# Mutating a minibinder against a DUF4019 domain-containing protein

Our target is a DUF4019 domain-containing protein from Vibrio jasicida.

Target sequence: MFRKLLILMMLWPFSVLASSGSSTQSALDWLKLVDDSQYQQSWIESSSLFQEQVSEQTWLGAMNSIRAPLAKVNSRKKISEEEMQSPPNVPAGEYVVFQFKTSFANKDDAIETVTVVKQDMQWRVVGYFIK

Starting binder sequence: QKKIKKKYSAEELIELLKENKDDEDAVNEILEAMKGVPKEEWFELAEELMKFVEENPDISPKIEFYITMFIWMLLYKYLQNQ

Here is the predicted structure of the unmutated complex.
């Protein structure tokens, strides 16, 4: 029994990555951190590329100035998803750019652009913008 | 004749971006040229780029990403040079 559990655990990472494959779910999971005002954690869980370009303190300042005043999310719907492999002016990699149409308590009809990059077989955020 | 290549100001590069906002290759060339803007103009350039993205909601998601990633890089470089 113990050895069978160990084998299952060793196979689990491959099965999870293959089955989940969902860059959308990774973007949504990350957005939940932002929605819950867990801005420090959202930076910790972003890509290493993002962390190298944006300090934690700069991120917290931006989120408190731009995102926090918008308050709670009333609705969010993915409206676009575009894959890229080697975007110009960024390191080579697998990228997906999402747009969500989002209604916040203090801003209707916002567009959230979330970009994720594949890092260590996981999708991590490398860009976030609200317009 | 001191330079063969023209140096662009932040204002000139923003105008080029406005003229080429739907052309991914042109946008990337303009963003590359923006790396040569003097450090004294980096914060203003970041502000103008944010304004550009807000004023042009119909630009493609990829172009928006290219610009906003560049904005973050500018702000990082600006803060490092304080």
């Amino acid at each position: 029994m113990f050895r069978k559990l160990l084998i299952l655990m060793m196979l689990w990472p491959f099965s999870v990555l293959a089955s989940s494959g969902s860059s959308t779910q990774s973007a949504l999971d990350w957005l939940k951190l932002v929605d819950d005002s867990q801005y420090q954690q959202s930076w910790i869980e972003s890509s290493s590329l993002f962390q190298e370009q944006v300090s934690e303190q700069t991120w917290l300042g931006a989120m408190n100035s731009i995102r926090a005043p918008l308050a709670k999310v009333n609705s969010r719907k993915k409206i676009s998803e575009e894959e890229m492999q080697s975007p110009p002016n960024v390191p080579a990699g697998e990228y997906v750019v999402f747009q969500f149409k989002t209604s916040f308590a203090n801003k209707d009809d916002a567009i959230e652009t979330v970009t994720v990059v594949k890092q260590d077989m996981q999708w991590r955020v490398v860009g976030y913008f609200i317009k | 004749q001191k330079k063969i290549k023209k140096k662009y100001s932040a204002e000139e590069l923003i105008e080029l971006l406005k003229e080429n906002k739907d052309d991914e290759d042109a946008v990337n060339e303009i963003l590359e040229a923006m790396k040569g803007v003097p450090k004294e103009e980096w914060f203003e350039l970041a502000e103008e780029l944010m304004k550009f993205v807000e004023e042009n909601p119909d630009i493609s998601p990829k172009i928006e990403f290219y610009i906003t990633m560049f904005i973050w890089m500018l702000l990082y470089k600006y803060l490092q040079n304080q």

Every structure and every effect on binding here is calculated, and none is measured.

## 1. M50V and I59Y

We begin with M50V, in the binder's third helix, and I59Y, in the loop after it, and together they are predicted to bind worse. M50 only grazes the target's F129, whereas valine packs against it, and the binder's K62 gains a salt bridge to target E82. Position 59 makes no lasting contact in either form. These contacts don't explain the loss, and we cannot tell which mutation is responsible. The starting design remains our baseline.

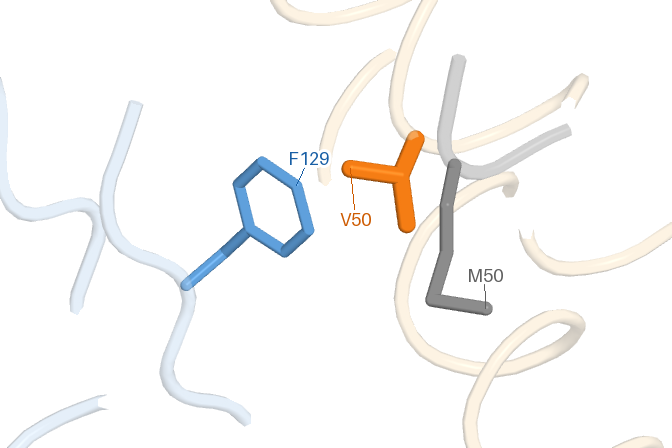
M50V beside target F129, with the old side chain in gray, the new one in orange and the target in blue. Only one of the repeated predictions is pictured each time, with dashes for its possible hydrogen bonds; the text follows the consensus of the predictions, so the two can differ.

## 2. L31R

L31R, in the second helix, is strongly disfavored by the calculation. The leucine has no steady contact with the target, yet with arginine the binder can no longer be placed reliably. Leucines often hold helices together, so a long, charged replacement may disturb the binder's own fold.

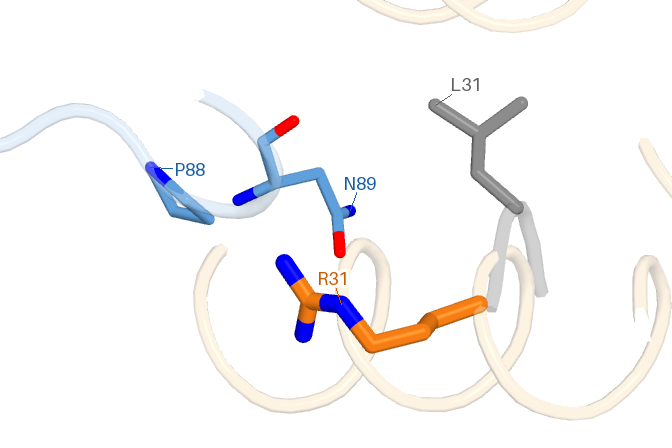
L31R, shown with target residues P88 and N89.

## 3. W72F

With W72F, in the fourth helix, predicted affinity is lower. Tryptophan spreads across the target's F50, V54, T58, W59 and A62. The smaller phenylalanine ring gives up T58 and A62, and elsewhere the binder's Y66 loses target P88. The likely cost is that less of this largely hydrophobic patch is covered, with nothing gained in return.

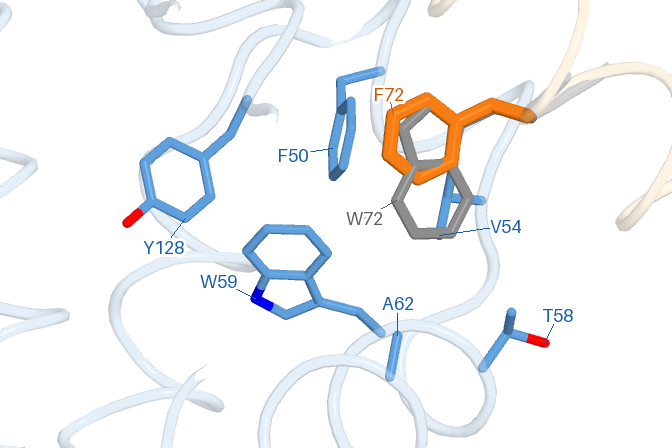
W72F among target residues F50, V54, T58, W59, A62 and Y128.

## 4. Y76H

One turn along that helix comes Y76H, which is predicted to bind better and becomes the baseline. Both tyrosine and histidine rest against the target's Q53, so the contacts offer no clear reason. Perhaps a smaller, more polar ring is a more suitable neighbor for the glutamine's amide.

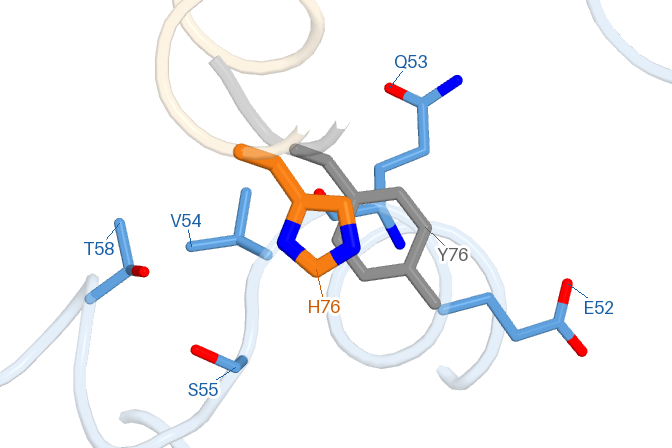
Y76H with target residues E52, Q53, V54, S55 and T58.

## 5. E64R

E64R, earlier in the fourth helix, is predicted to bind far worse. Consider what the glutamate does: it hydrogen-bonds to the target's Q99 and T113, packs against T113 and K131, and forms a salt bridge with K131. With arginine, no dependable binding arrangement emerges. Reversing the charge probably turns attraction to that lysine into repulsion, and it also replaces a hydrogen-bond acceptor with a donor.

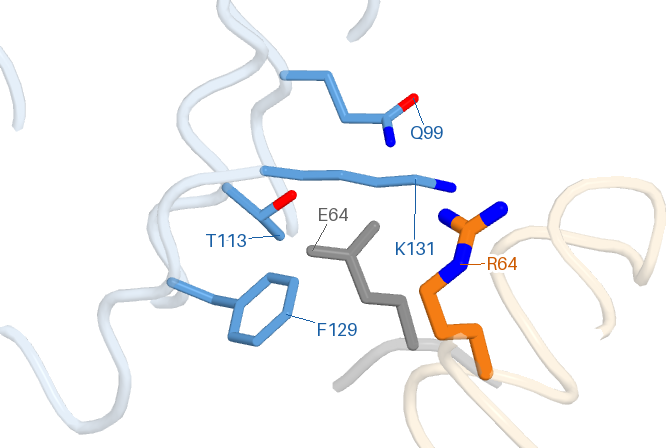
E64R facing target residues Q99, T113, F129 and K131.

## 6. Q1S

Q1S changes the binder's first residue and leaves predicted affinity about where it was. Neither glutamine nor serine engages the target steadily from this end of the chain, and the baseline keeps its glutamine.

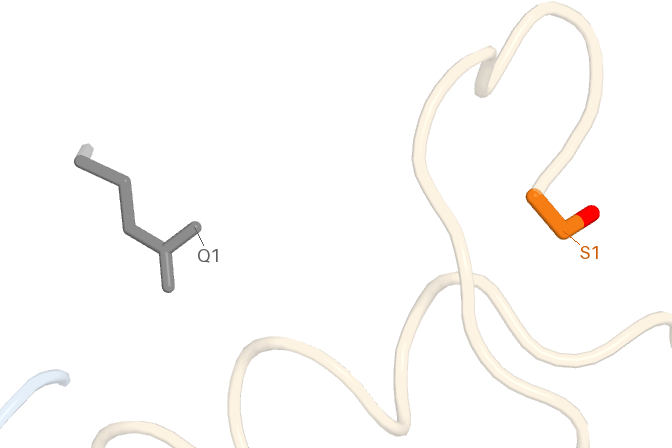
Q1S, with no target residue near enough to draw.

## 7. E64L

Now we have E64L, and predicted affinity is much lower. Leucine packs against the target's T113 and F129, and the binder's F65 picks up target V97, but the glutamate's hydrogen bonds and salt bridge are gone. Taken with the arginine variant, this suggests that the polar interactions themselves matter, and that hydrophobic contact is a poor substitute here.

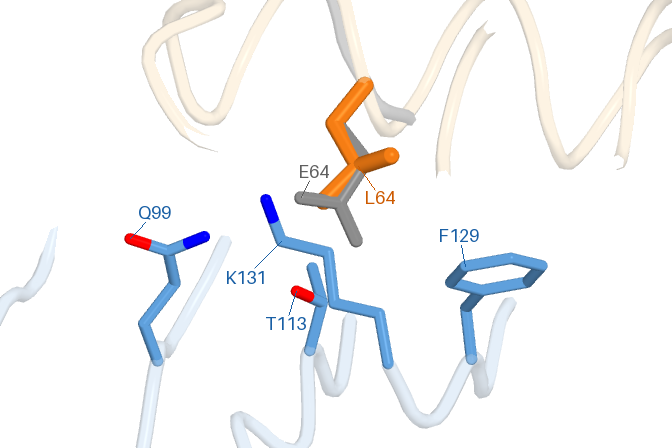
E64L alongside target residues Q99, T113, F129 and K131.

## 8. E54Q

E54Q, in the third helix, is favored by the calculation. The glutamate simply lies against the target's K131. Glutamine keeps that contact, reaches target F129 and hydrogen-bonds to the backbone of target I130. The binder's P57 also recovers a backbone hydrogen bond to K131 seen in the starting design. An amide can donate a hydrogen bond where a carboxylate cannot, which may suit this target strand. E54Q joins Y76H in the baseline.

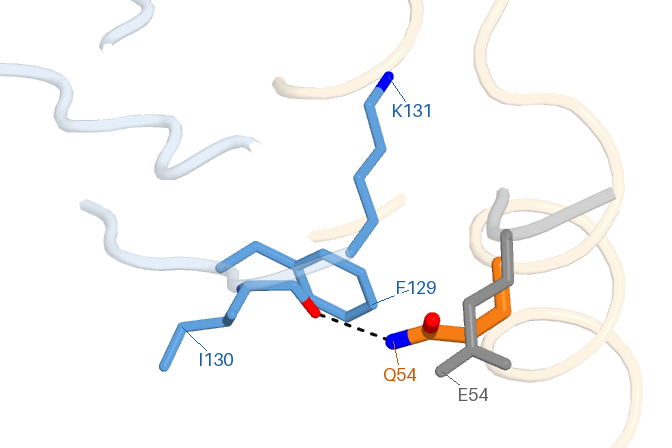
E54Q next to target residues F129, I130 and K131.

## 9. F65I and M69I

F65I and M69I put isoleucines in the fourth helix, and the variant is predicted to bind much worse. In the baseline, F65 nestles among the target's M84, P87, T115 and V126, while M69 also meets V126. After the change, the binder's position is uncertain. Isoleucine branches close to the backbone and may lack the reach these sites need, though we cannot separate the two mutations.

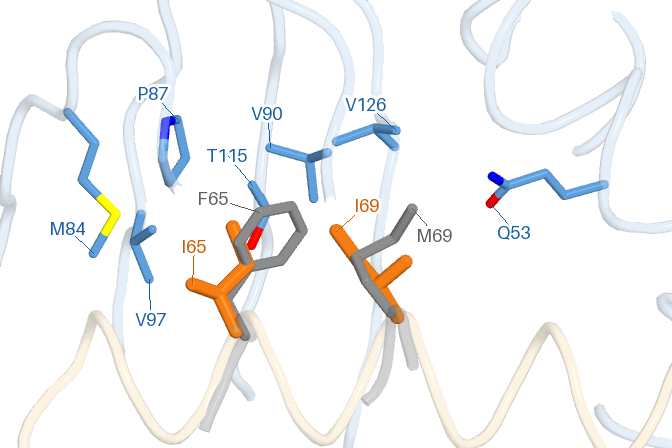
F65I and M69I with target residues Q53, M84, P87, V90, V97, T115 and V126.

## 10. L16V

For L16V, over in the first helix, predicted affinity is lower. Neither side chain has a steady partner on the target, but the interface shifts: binder W72 gains target A62, while binder F65 loses target P87. Valine is shorter and less comfortable in a helix, so the effect may travel through the binder's internal packing.

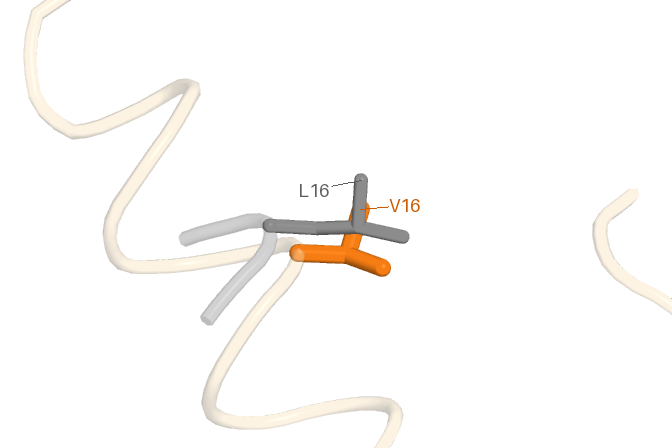
L16V, with no target residue within drawing range.

## 11. F65Q and W72V

Next, F65Q is paired with W72V, a combination the calculation heavily disfavors. We lose the phenylalanine ring from the patch around the target's M84 and V126, and the tryptophan ring from its F50, V54 and W59. No trustworthy model of the complex results. Removing so much hydrophobic surface at once is a plausible cause, but each mutation's share is unknown.

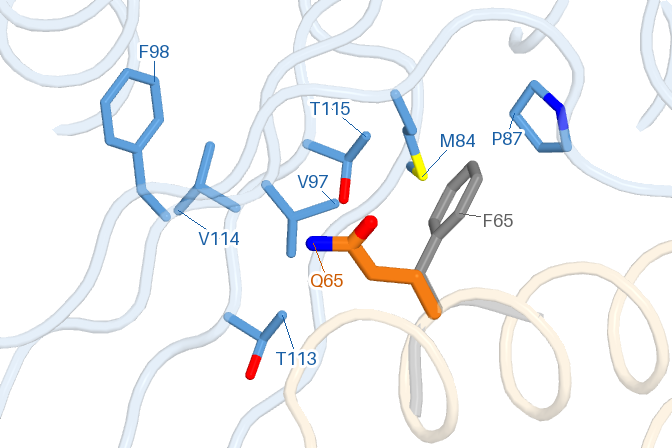
F65Q among target residues M84, P87, V97, F98, T113, V114 and T115.

## 12. Q1S

Q1S comes up again, now on the baseline containing E54Q, and makes essentially no difference to predicted binding. This terminal residue still has no lasting contact with the target, and the mutation is not kept.

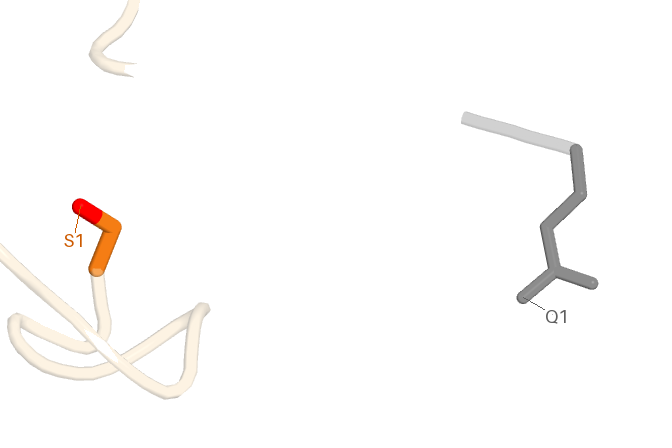
Q1S in close-up, with no target residue close enough to show.

## 13. P61E

P61E, at the start of the fourth helix, gives a far lower predicted affinity. Proline sits against the target's E82, V97 and Q99. Glutamate keeps those contacts and adds a hydrogen bond to target S80, but it brings its negative charge close to that of E82. Meanwhile, binder F65 trades target P87 for V90 and Y95. Repulsion probably outweighs the new bond, and losing proline's rigidity may add to the cost.

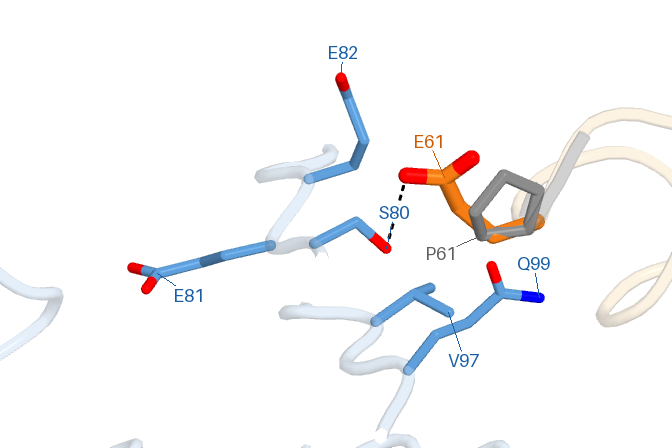
P61E beside target residues S80, E81, E82, V97 and Q99.

## 14. K35G

With K35G, in the second helix, the design is predicted to bind far worse. The lysine's hydrogen bond to target N89 disappears, and the binder's Y66 loses P88 in the same target loop. Glycine also tends to loosen helices, so the penalty may reflect both a weaker hold on that loop and a less stable binder.

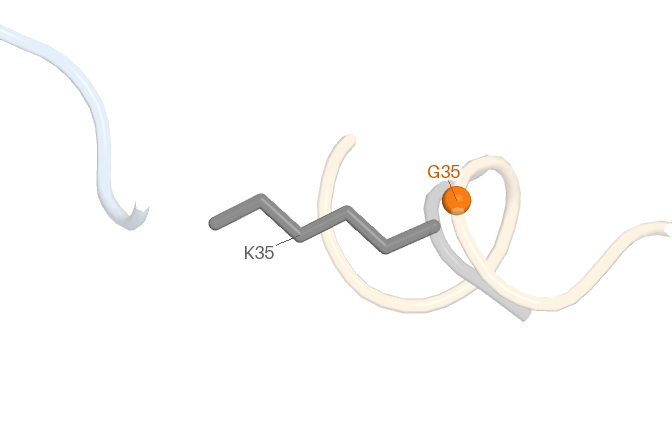
K35G, with no target residue near enough to appear.

## 15. K62H and M73L

K62H and M73L, both in the fourth helix, are together strongly disfavored by the calculation. Histidine preserves the lysine's packing against the target's E82 and M84, and even hydrogen-bonds to E82. Position 73 only brushes target Q53, before and after. The contacts don't account for so large a drop. Less positive charge near E82 could contribute, but neither mutation is tested alone.

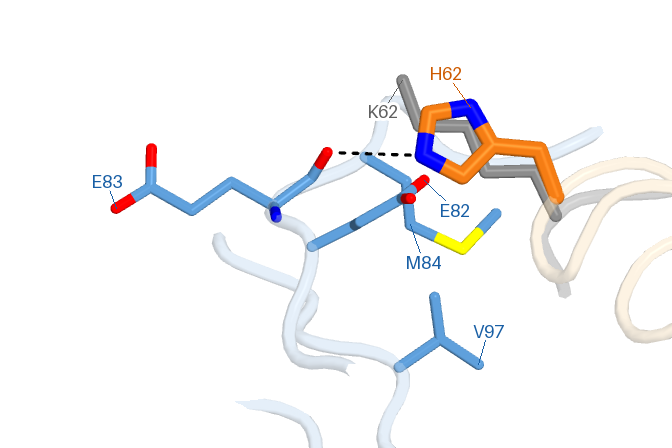
K62H with target residues E82, E83, M84 and V97.

## 16. M69Y and W72V

M69Y and W72V, a turn apart in the fourth helix, together give a higher predicted affinity, and both enter the baseline. Where methionine meets only the target's V126, tyrosine also packs against Q53, V90 and P91 and hydrogen-bonds to Q53. Valine gives up the tryptophan's patch of target F50, V54 and W59 and rests on Q53. Nearby, binder F65 moves from target P87 to V90 and Y95, and binder Y66 exchanges target P88 for M84.

Recall that W72V with F65Q is strongly disfavored, and that W72F alone lowers predicted affinity. Tyrosine, offering both a ring and a hydroxyl, may compensate for the missing tryptophan, or valine may make room for it. We can credit only the pair.

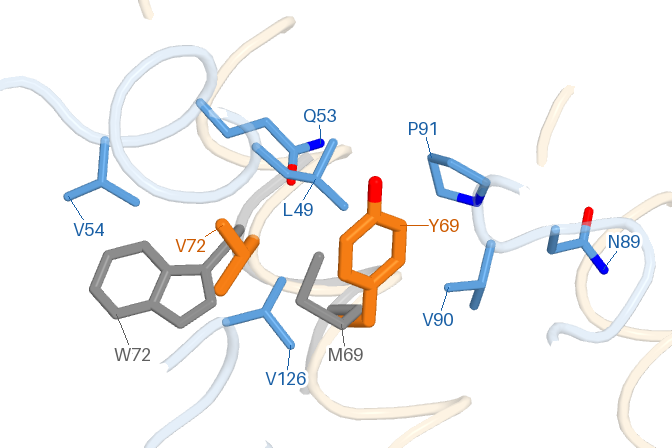
M69Y and W72V among target residues L49, Q53, V54, N89, V90, P91 and V126.

## 17. Y66M

Y66M, also in the fourth helix, is predicted to bind about as well as the baseline. Tyrosine touches the target's M84 and P87, while methionine keeps only P87. A flexible hydrophobic side chain seems adequate here, but with no clear gain the tyrosine stays.

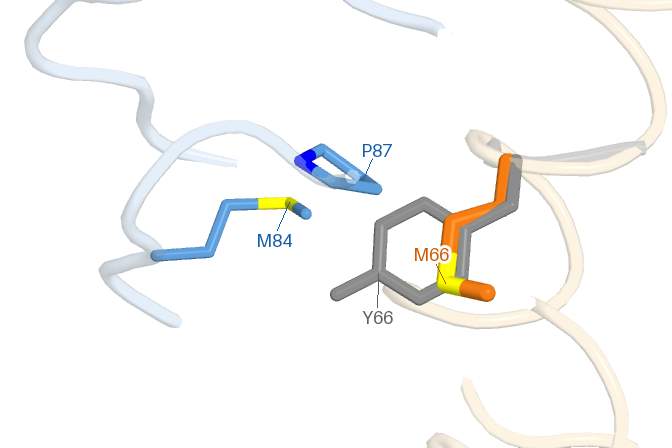
Y66M beside target residues M84 and P87.

## 18. K18R

K18R, in the first helix, is neither favored nor disfavored by the calculation. It preserves the positive charge at a position with no steady target contact, which probably explains the indifference. The baseline is unchanged.

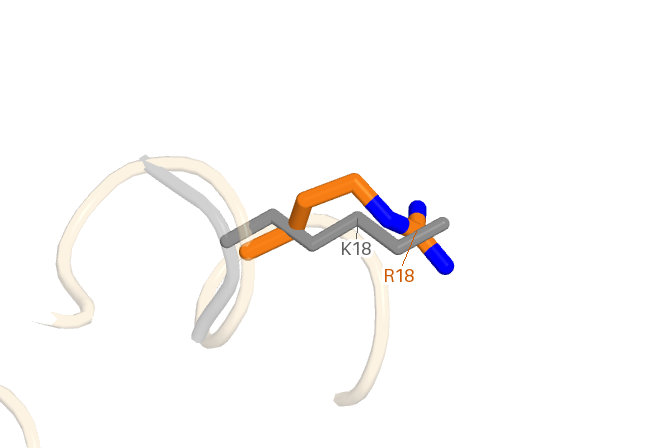
K18R, with no target residue close enough to draw.

## What this target wants from a binder

Our best design carries E54Q, M69Y, W72V and Y76H. It is predicted to bind far better than the starting design, and its interface is modelled with confidence.

Final binder sequence: QKKIKKKYSAEELIELLKENKDDEDAVNEILEAMKGVPKEEWFELAEELMKFVQENPDISPKIEFYITYFIVMLLHKYLQNQ

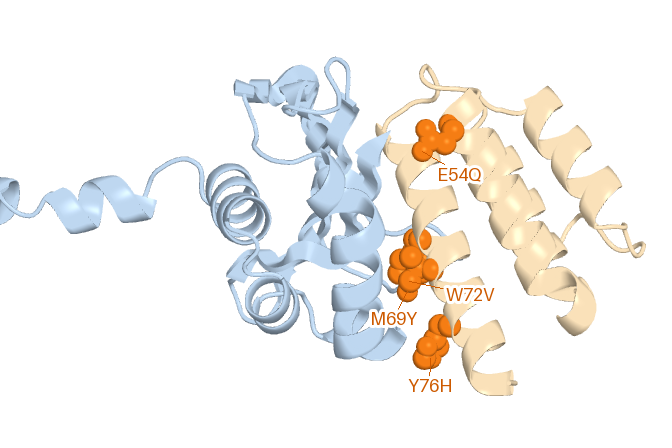
The whole final complex, with the target in pale blue, the binder in pale orange and side chains that differ from the start as orange spheres.

The predictions favor an interface built around the binder's fourth helix. At its beginning, P61 and K62 lie against the target's E82, and position 64 calls for glutamate to engage the target's Q99, T113 and K131. In the middle, the favored design has aromatic rings: F65 against the target's M84, V90, Y95, T115 and V126, and Y69 linking that hydrophobic surface to target Q53. Our evidence for K62, F65 and Y69 comes only from paired mutations. Position 66 accepts tyrosine or methionine.

Further along, position 72 depends on its neighbors: tryptophan is favored over phenylalanine alongside M69, while valine works with Y69. Histidine is preferred to tyrosine at 76, and in the final model it hydrogen-bonds to the backbone of target Q53.

Around this core, the binder's M50, V53, Q54 and T68 gather on target F129. Glutamine is favored over glutamate at 54, although its hydrogen bond to target I130 is absent from the final model. The binder's N28 and K35 hold the target loop at N89.

As for what to avoid, the predictions argue against a negative charge at binder position 61, a positive or hydrophobic side chain at 64, and glycine at 35, and they suggest caution about removing the ring at 65. They also favor keeping the leucines at 16 and 31, which make no steady contact with the target but probably support the helices that do.